User: The target is a bacterial YdhG-like domain-containing protein.

Target sequence: MSLTTVDQYLETCPQERLPILNQVRQTIKEALPDAEECIKYGIPTYYQQQNLVHFSNAKTHLGFYPTPEGIIHFAKQFSPYKTSKGAVQFPFNQEIPYDLIREVSLWRLTEVKKGL

Starting nanobody, numbered sequentially along the chain: QVQLQESGGGLVAAGGSLRLSCAASGNIDDILVTGWYRQAPGKERELVASIYFDGYTEYADSVKGRFTISRDNAKNTVYLAMASLKPEDTAVYYCAASEALVDFSAKGPEEEFDYWGQGTQVTVSS

The two are predicted to dock like this:
């Protein structure tokens, strides 16, 4: 099945995961009220002038994709988590850091608007 | 830290088939996307197909229905099966991989991809 909306993506996720995923979605939407919510690369994506952030439901963690610049900029705040060049993993067996997700999402929009 | 090795290129008659392979080695666990690019003489490098960490695939319009990208995780190898080849498919084909999601609206594929293979020539004769 070709997924084209975040609603459809969430329908594929286990029901017990939905409270967390819906809170992540709402947190990002509140931070980015004018961004387009869509599916790119098979995952929820928030776009305004450029891709801002993405997230994914992995088996044991929330994948969060704030761009390589975001990983670098927030390296201190991401230090408790596994990171790679373009991704950070938030394990589901710990509290999801909604305030950090909000802060990173807002930062991404600010950076894109600077034209950097 | 990641090495990509292409194979499978060659000379083929129009209408024929080839399968390219891209074997990845090194610290590959963080790769989010692997793609095939091609560059014909005098042309810009263009995306042909990509496969993402979750199995999502994308194709250029010019190859849809003729090319298939796939991955064998046990062998750490990405394939490009090319069928119904045309002379305009003649190019050097490059495997590329990124540890970040690639925004194709950005400048230059070099800036978006961390690792590149050396390229393999595909020549389609009329």
């Amino acid at each position: 099945m070709s997924l084209t909306t975040v609603d459809q993506y969430l329908e594929t996720c286990p029901q017990e995961r939905l409270p967390i995923l819906n809170q992540v979605r709402q947190t990002i939407k509140e931070a980015l009220p004018d961004a387009e919510e869509c599916i790119k690369y098979g995952i929820p994506t928030y776009y305004q002038q450029q891709n801002l952030v993405h997230f994914s439901n992995a088996k044991t963690h929330l994948g969060f994709y704030p761009t390589p610049e975001g990983i670098i900029h927030f390296a201190k705040q991401f230090s408790p988590y596994k990171t790679s060049k373009g991704a950070v993993q938030f394990p589901f067996n710990q509290e999801i850091p909604y305030d950090l997700i909000r802060e990173v999402s807002l930062w991404r929009l600010t950076e894109v608007k600077k034209g950097l | 830290q990641v090495q990509l090795q292409e194979s499978g290129g060659g000379l083929v008659a129009a209408g024929g088939s080839l399968r390219l392979s891209c074997a990845a080695s090194g610290n590959i666990d963080d790769i989010l996307v692997t793609g095939w690019y091609r560059q014909a003489p005098g042309k810009e490098r263009e995306l042909v197909a990509s496969i993402y960490f979750d199995g999502y695939t994308e194709y250029a319009d010019s190859v849809k229905g003729r090319f298939t990208i796939s991955r064998d995780n046990a062998k750490n190898t990405v394939y490009l099966a090319m069928a119904s080849l045309k002379p305009e498919d003649t190019a050097v084909y490059y495997c590329a991989a990124s540890e970040a999601l690639v925004d194709f609206s950005a400048k230059g594929p070099e800036e978006e991809f961390d690792y590149w293979g050396q390229g393999t020539q595909v020549t389609v004769s009329s």

Model: All structures and binding effects discussed here are computed, not measured.

User: The first step mutates the binder from Y to L at position 56 and E to D at position 99. What happens?

Model: Y56, in CDR2, rests against target Y41 and G42. E99, in CDR3, lies along target K85 and forms a backbone-to-backbone hydrogen bond with target G86. The pair is predicted to destabilize the complex severely, so the starting design remains the baseline. No reliable binding arrangement emerges. Losing the flat ring or shortening the acidic side chain could each be responsible.

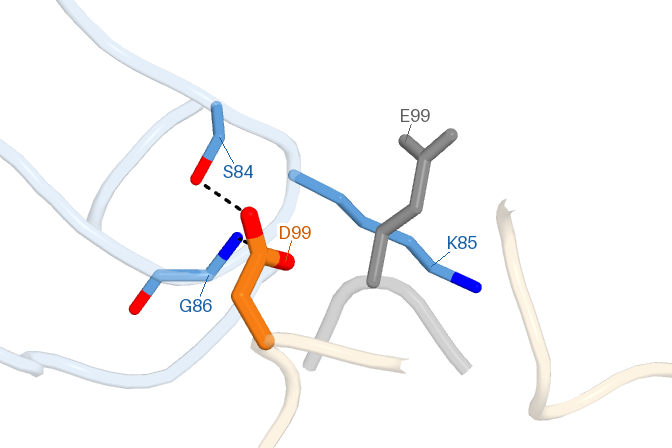
E to D at position 99 near target S84, K85 and G86, with the old side chain gray, the new one orange and target residues blue. These views use one predicted model apiece and draw its polar contacts as dashes; the text goes by what most predictions agree on, which may be fewer bonds.

User: What about Y to L at position 52 with Y to W at position 56?

Model: Both CDR2 tyrosines touch target Y41, and Y56 also covers target G42. This variant is predicted to bind far more weakly and is dropped. Its placement is too uncertain to read contacts from. Leucine may be a poor substitute for a ring, or tryptophan may be too bulky.

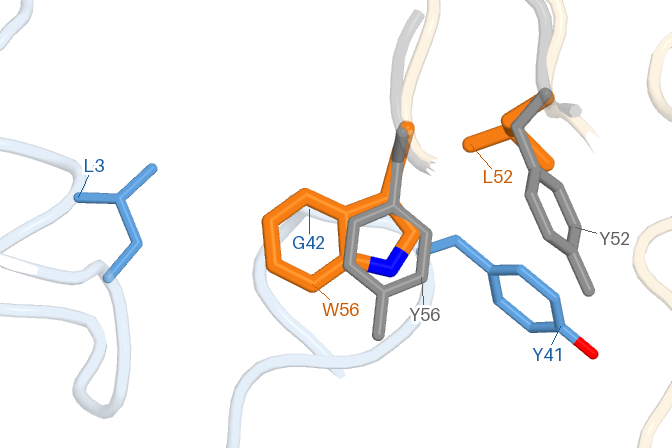
Y to W at position 56 and Y to L at position 52, with target L3, Y41 and G42.

User: And D to Q at position 54 alone?

Model: D54, in CDR2, only grazes target Y41, G42 and I43. The mutation is predicted to stabilize the complex and enters the baseline. Q54 hydrogen-bonds to the backbone of target N57, and binder F53 gains contact with target S56. Glutamine is longer, neutral and able to donate a hydrogen bond, which probably suits this edge of the site.

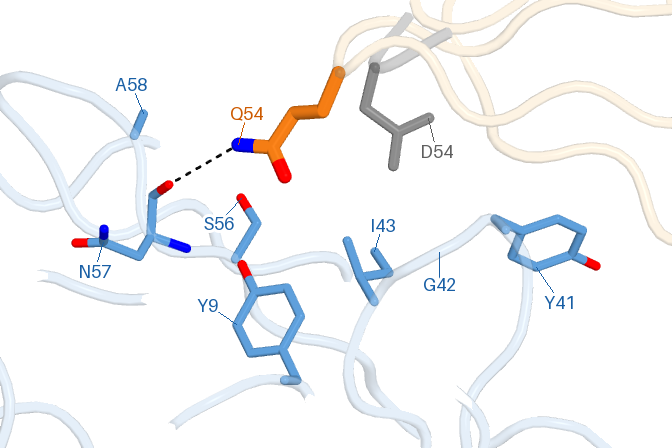
D to Q at position 54 among target Y41, G42, I43, S56 and N57.

User: Next comes V to I at position 102 with E to A at position 112.

Model: Both are in CDR3. V102 hydrogen-bonds through its backbone to target Y41, while E112 just brushes target K85. The new design is predicted to bind more tightly, and both mutations are carried forward. I102 keeps the backbone bond, A112 has no lasting target contact, and binder A100 loses its contact with target K85. These contacts do not explain the gain.

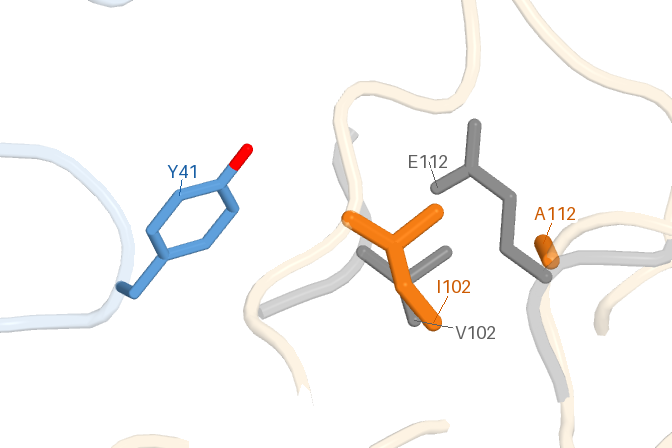
V to I at position 102 and E to A at position 112, with target Y41.

User: How does Y to H at position 52 fare with L to A at position 101?

Model: Y52 leans on target Y41, and L101, in CDR3, sits against target Y41, H54 and Y65. Together the mutations are predicted to destabilize the complex greatly, and neither is kept. The variant has no dependable fit. Alanine probably leaves a gap among those target rings, though the more polar histidine may also contribute.

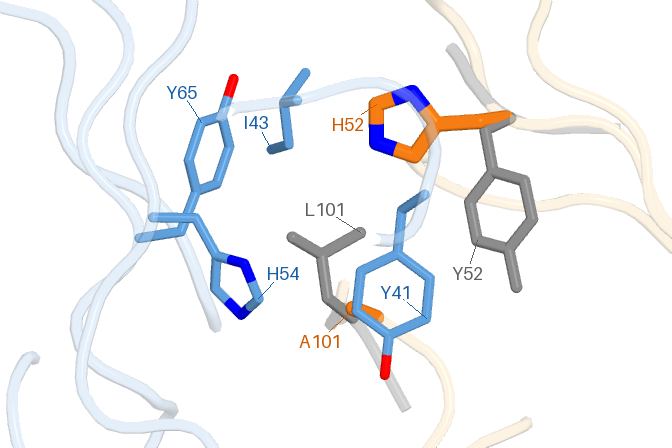
L to A at position 101 and Y to H at position 52, overlaid on the baseline's pose with target Y41, I43, H54 and Y65.

User: Suppose the only mutation is Y to F at position 52.

Model: That removes the hydroxyl from the ring touching target Y41. Predicted binding is essentially unchanged, and the baseline keeps its tyrosine. F52 makes the same contact, which suggests the hydroxyl adds little.

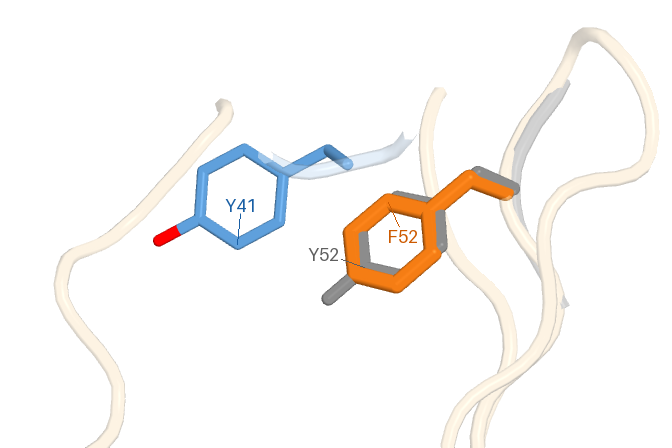
Y to F at position 52 beside target Y41.

User: What of D to Q at position 30 plus Q to W at position 54?

Model: D30, in CDR1, contacts target S84. In this comparison, Q54 only lightly touches target I43. The combination is predicted to bind more weakly and is set aside. Q30 keeps the S84 contact and adds a hydrogen bond to the backbone of target T83. W54 bonds to the backbone of target Y41 and settles against target I43 and Y65, but binder F53 loses its hold on those same residues. Tryptophan may displace a better-fitting neighbor, although its effect is not separated from that of Q30.

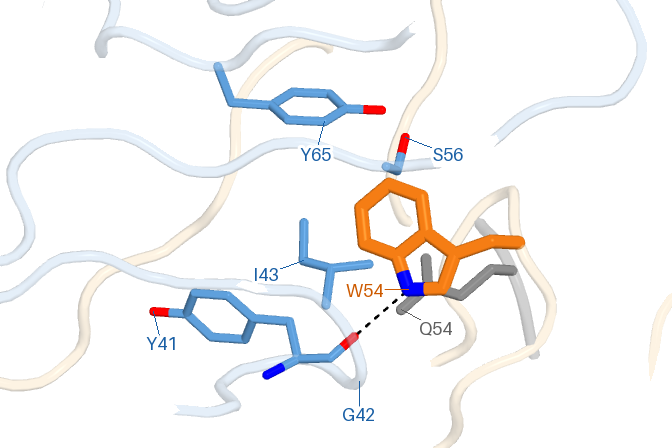
Q to W at position 54 with target Y41, G42, I43, S56 and Y65.

User: Now take Y to V at position 52 and F to H at position 53.

Model: Y52 meets target Y41, while F53 lies across target I43, S56 and Y65. This step is predicted to destabilize the complex sharply, leaving the baseline as it is. No trustworthy contacts can be assigned. Valine may be too short to replace the ring, and histidine may be too polar for the largely hydrophobic patch under F53.

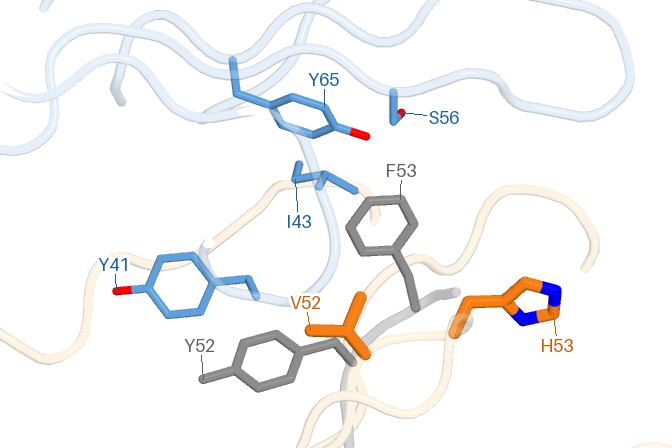
F to H at position 53 and Y to V at position 52, with target Y41, I43, S56 and Y65.

User: And Y to I at position 52 with E to T at position 99?

Model: Y52 touches target Y41, and E99 runs along target K85 with its backbone bonded to target G86. The variant is predicted to bind much more weakly and is discarded. The nanobody shifts on the target. I52 still reaches Y41, but T99 only skims target residues S84 to A87, without the backbone bond, and binder D30 loses target S84. Short, branched threonine may fit poorly against this loop, though isoleucine could share the blame.

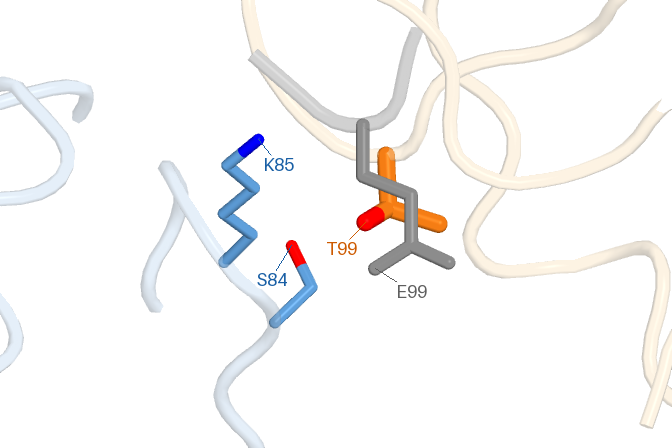
E to T at position 99 near target S84 and K85.

User: What follows from S to D at position 98 and A to V at position 106?

Model: Neither CDR3 residue has a consistent target contact beforehand. The mutations are predicted to stabilize the complex, and both join the baseline. D98 forms a salt bridge with target K85, V106 reaches target Q50, and binder A100 regains contact with K85. The complementary charge and the larger nonpolar side chain could both help, but their shares are unknown.

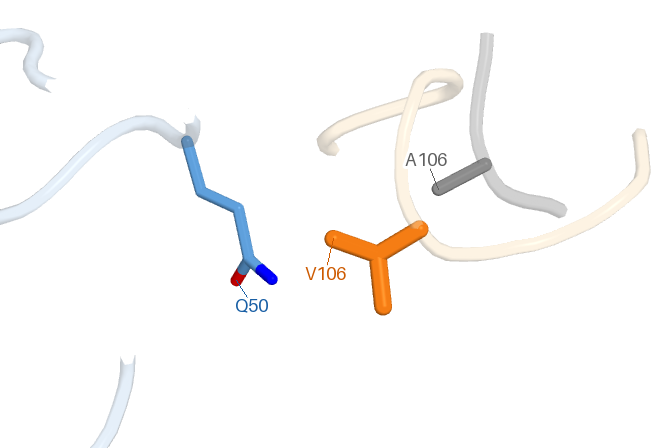
A to V at position 106 beside target Q50.

User: What does D to K at position 98 do?

Model: It reverses the charge of a residue salt-bridged to target K85. The mutation is predicted to destabilize the complex drastically, so D98 stays. The variant finds no convincing placement. Lysine removes the salt bridge and puts a long, positive side chain near another, probably causing repulsion or crowding.

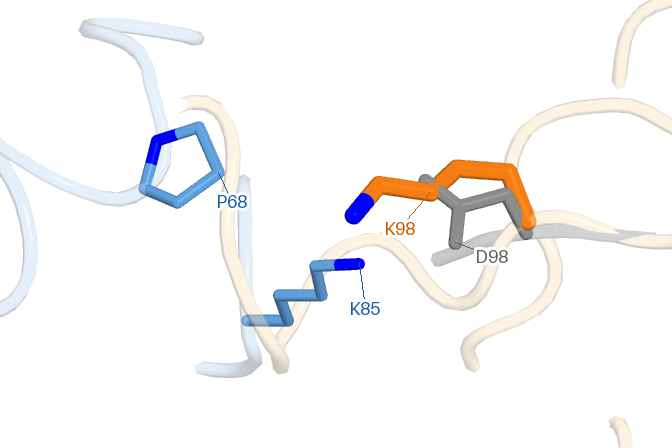
D to K at position 98, overlaid on the baseline's pose with target P68 and K85.

User: How about D to Y at position 30 and D to Y at position 114?

Model: D30 touches target S84, and D114, in CDR3, has its own salt bridge to target K85. The pair is predicted to bind about as tightly as the baseline and is not adopted. Y30 contacts target K82 as well as S84, while Y114 hardly reaches K85. The added packing may offset the lost bridge, or D114 may matter little with D98 present.

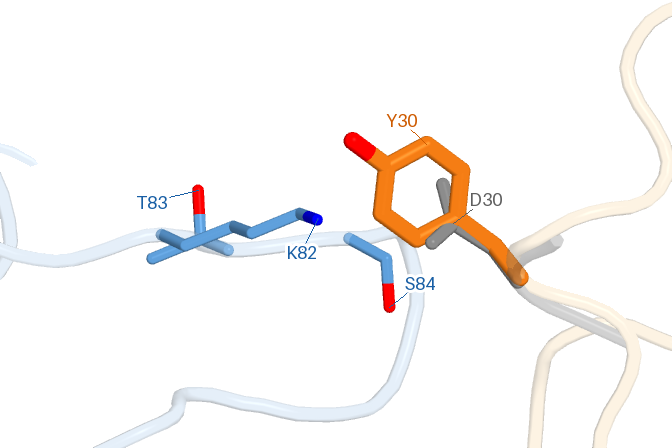
D to Y at position 30 with target K82, T83 and S84.

User: Consider L to F at position 101 with E to G at position 111.

Model: L101 nestles against target Y41, H54 and Y65, while E111, also in CDR3, makes no persistent target contact. This design is predicted to bind more tightly and becomes the baseline. F101 keeps leucine's partners and adds target I43, and binder D103 gains a hydrogen bond to target N51. A larger ring plausibly fills this aromatic patch better, consistent with the predicted loss in the variant carrying alanine here. G111 stays off the target but could alter the loop's shape, so phenylalanine cannot take sole credit.

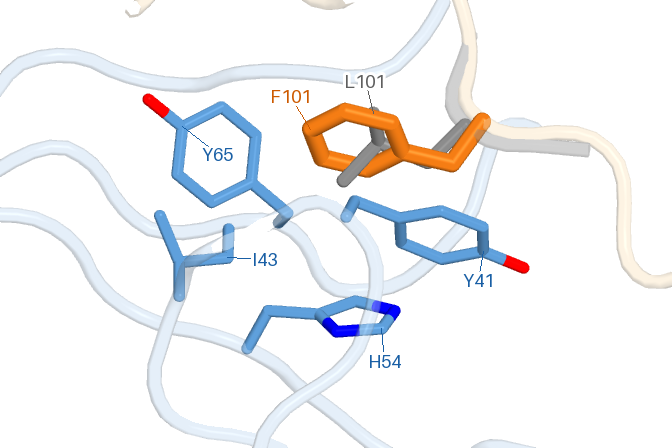
L to F at position 101 among target Y41, I43, H54 and Y65.

User: And D to Y at position 98?

Model: D98 pairs with the positive charge of target K85. Tyrosine here is predicted to destabilize the complex strongly and is not retained. No credible arrangement is found. Since small, neutral serine is tolerated in earlier designs, the lost charge is probably only part of the reason. The failures of both lysine and tyrosine suggest limited room.

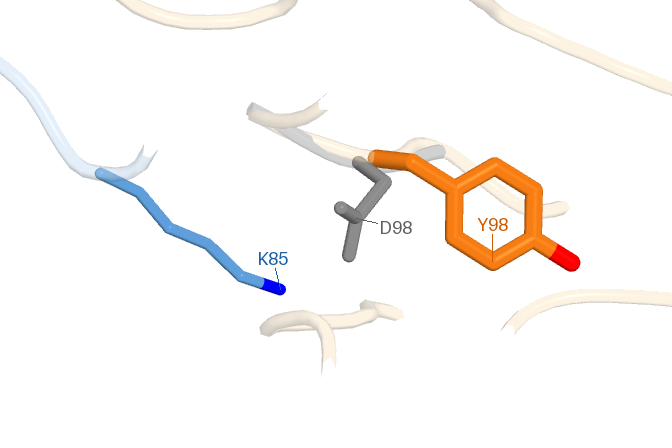
D to Y at position 98, overlaid on the baseline's pose with target K85.

User: What happens with Y to F at position 56 and A to S at position 112?

Model: Y56 covers target Y41 and G42, and A112 at most grazes target K85. The predicted stability of the complex holds about level, so the baseline stands. F56 preserves the ring's contacts, and S112 has no steady partner. The hydroxyl at 56 appears dispensable, while the earlier leucine and tryptophan variants hint that ring shape matters.

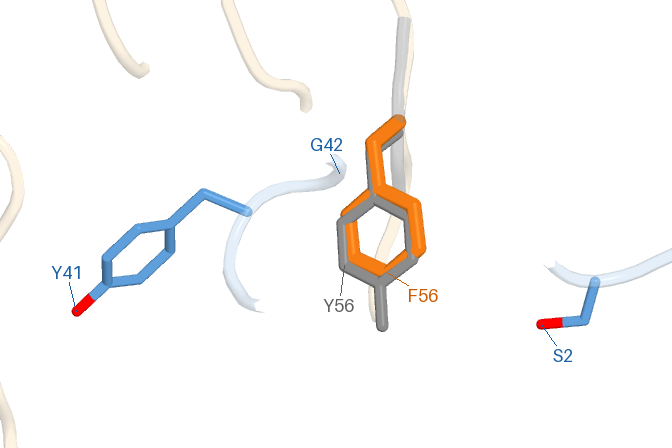
Y to F at position 56 with target S2, Y41 and G42.

User: And L to F at position 32?

Model: L32, in CDR1, sits against target Y65. With phenylalanine, the nanobody is predicted to bind far more weakly, so leucine remains. The complex cannot be modelled with confidence. Binder F53 and F101 also meet target Y65, which may leave no space for another ring.

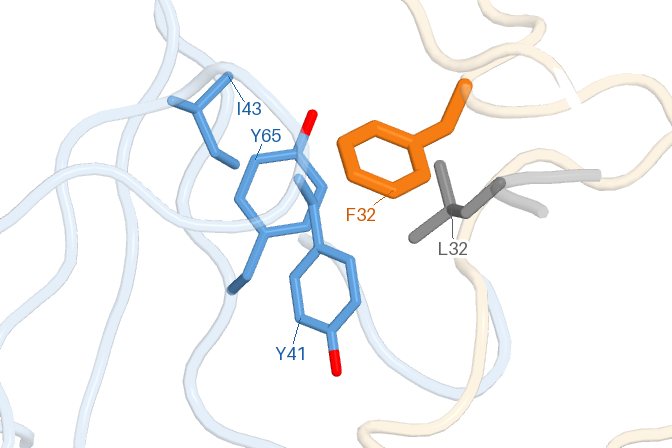
L to F at position 32 with target Y41, I43 and Y65.

User: Which design comes out best overall?

Model: The current baseline, which has a confidently modelled interface and is predicted to bind far more tightly than the start. It carries D to Q at position 54, S to D at position 98, L to F at position 101, V to I at position 102, A to V at position 106, E to G at position 111 and E to A at position 112.

Final sequence: QVQLQESGGGLVAAGGSLRLSCAASGNIDDILVTGWYRQAPGKERELVASIYFQGYTEYADSVKGRFTISRDNAKNTVYLAMASLKPEDTAVYYCAADEAFIDFSVKGPEGAFDYWGQGTQVTVSS

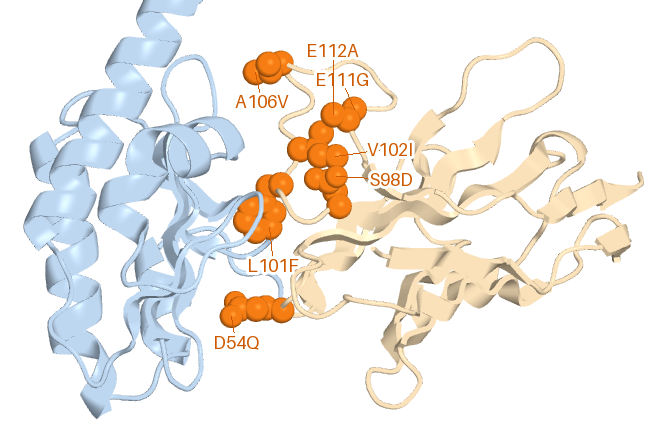
The whole final complex, with the target pale blue, the binder pale orange and side chains that differ from the start as orange spheres.

User: So what does this target want from a binder?

Model: The predictions favor close-fitting nonpolar side chains around target Y41, I43, H54 and Y65. On the binder, that means leucine at 32, phenylalanine at 53 and 101, and tyrosine or phenylalanine at 52 and 56. They also favor acidic residues around target K85, especially aspartate at 98 and glutamate at 99, whose backbone pairs with target G86. The salt bridge from binder D114 appears more negotiable.

Around this core, the preferred binder has Q54 and D103 bonding to target N57 and N51 respectively, V106 against target Q50, and the backbone of I102 bonded to target Y41.

The clearest things to avoid, by these predictions, are phenylalanine at 32 and lysine or tyrosine at 98. Evidence from paired mutations, which is less certain, also argues against tryptophan at 54 or 56, histidine at 52 or 53, aliphatic residues at 52 or 56, and shorter side chains at 99 or 101.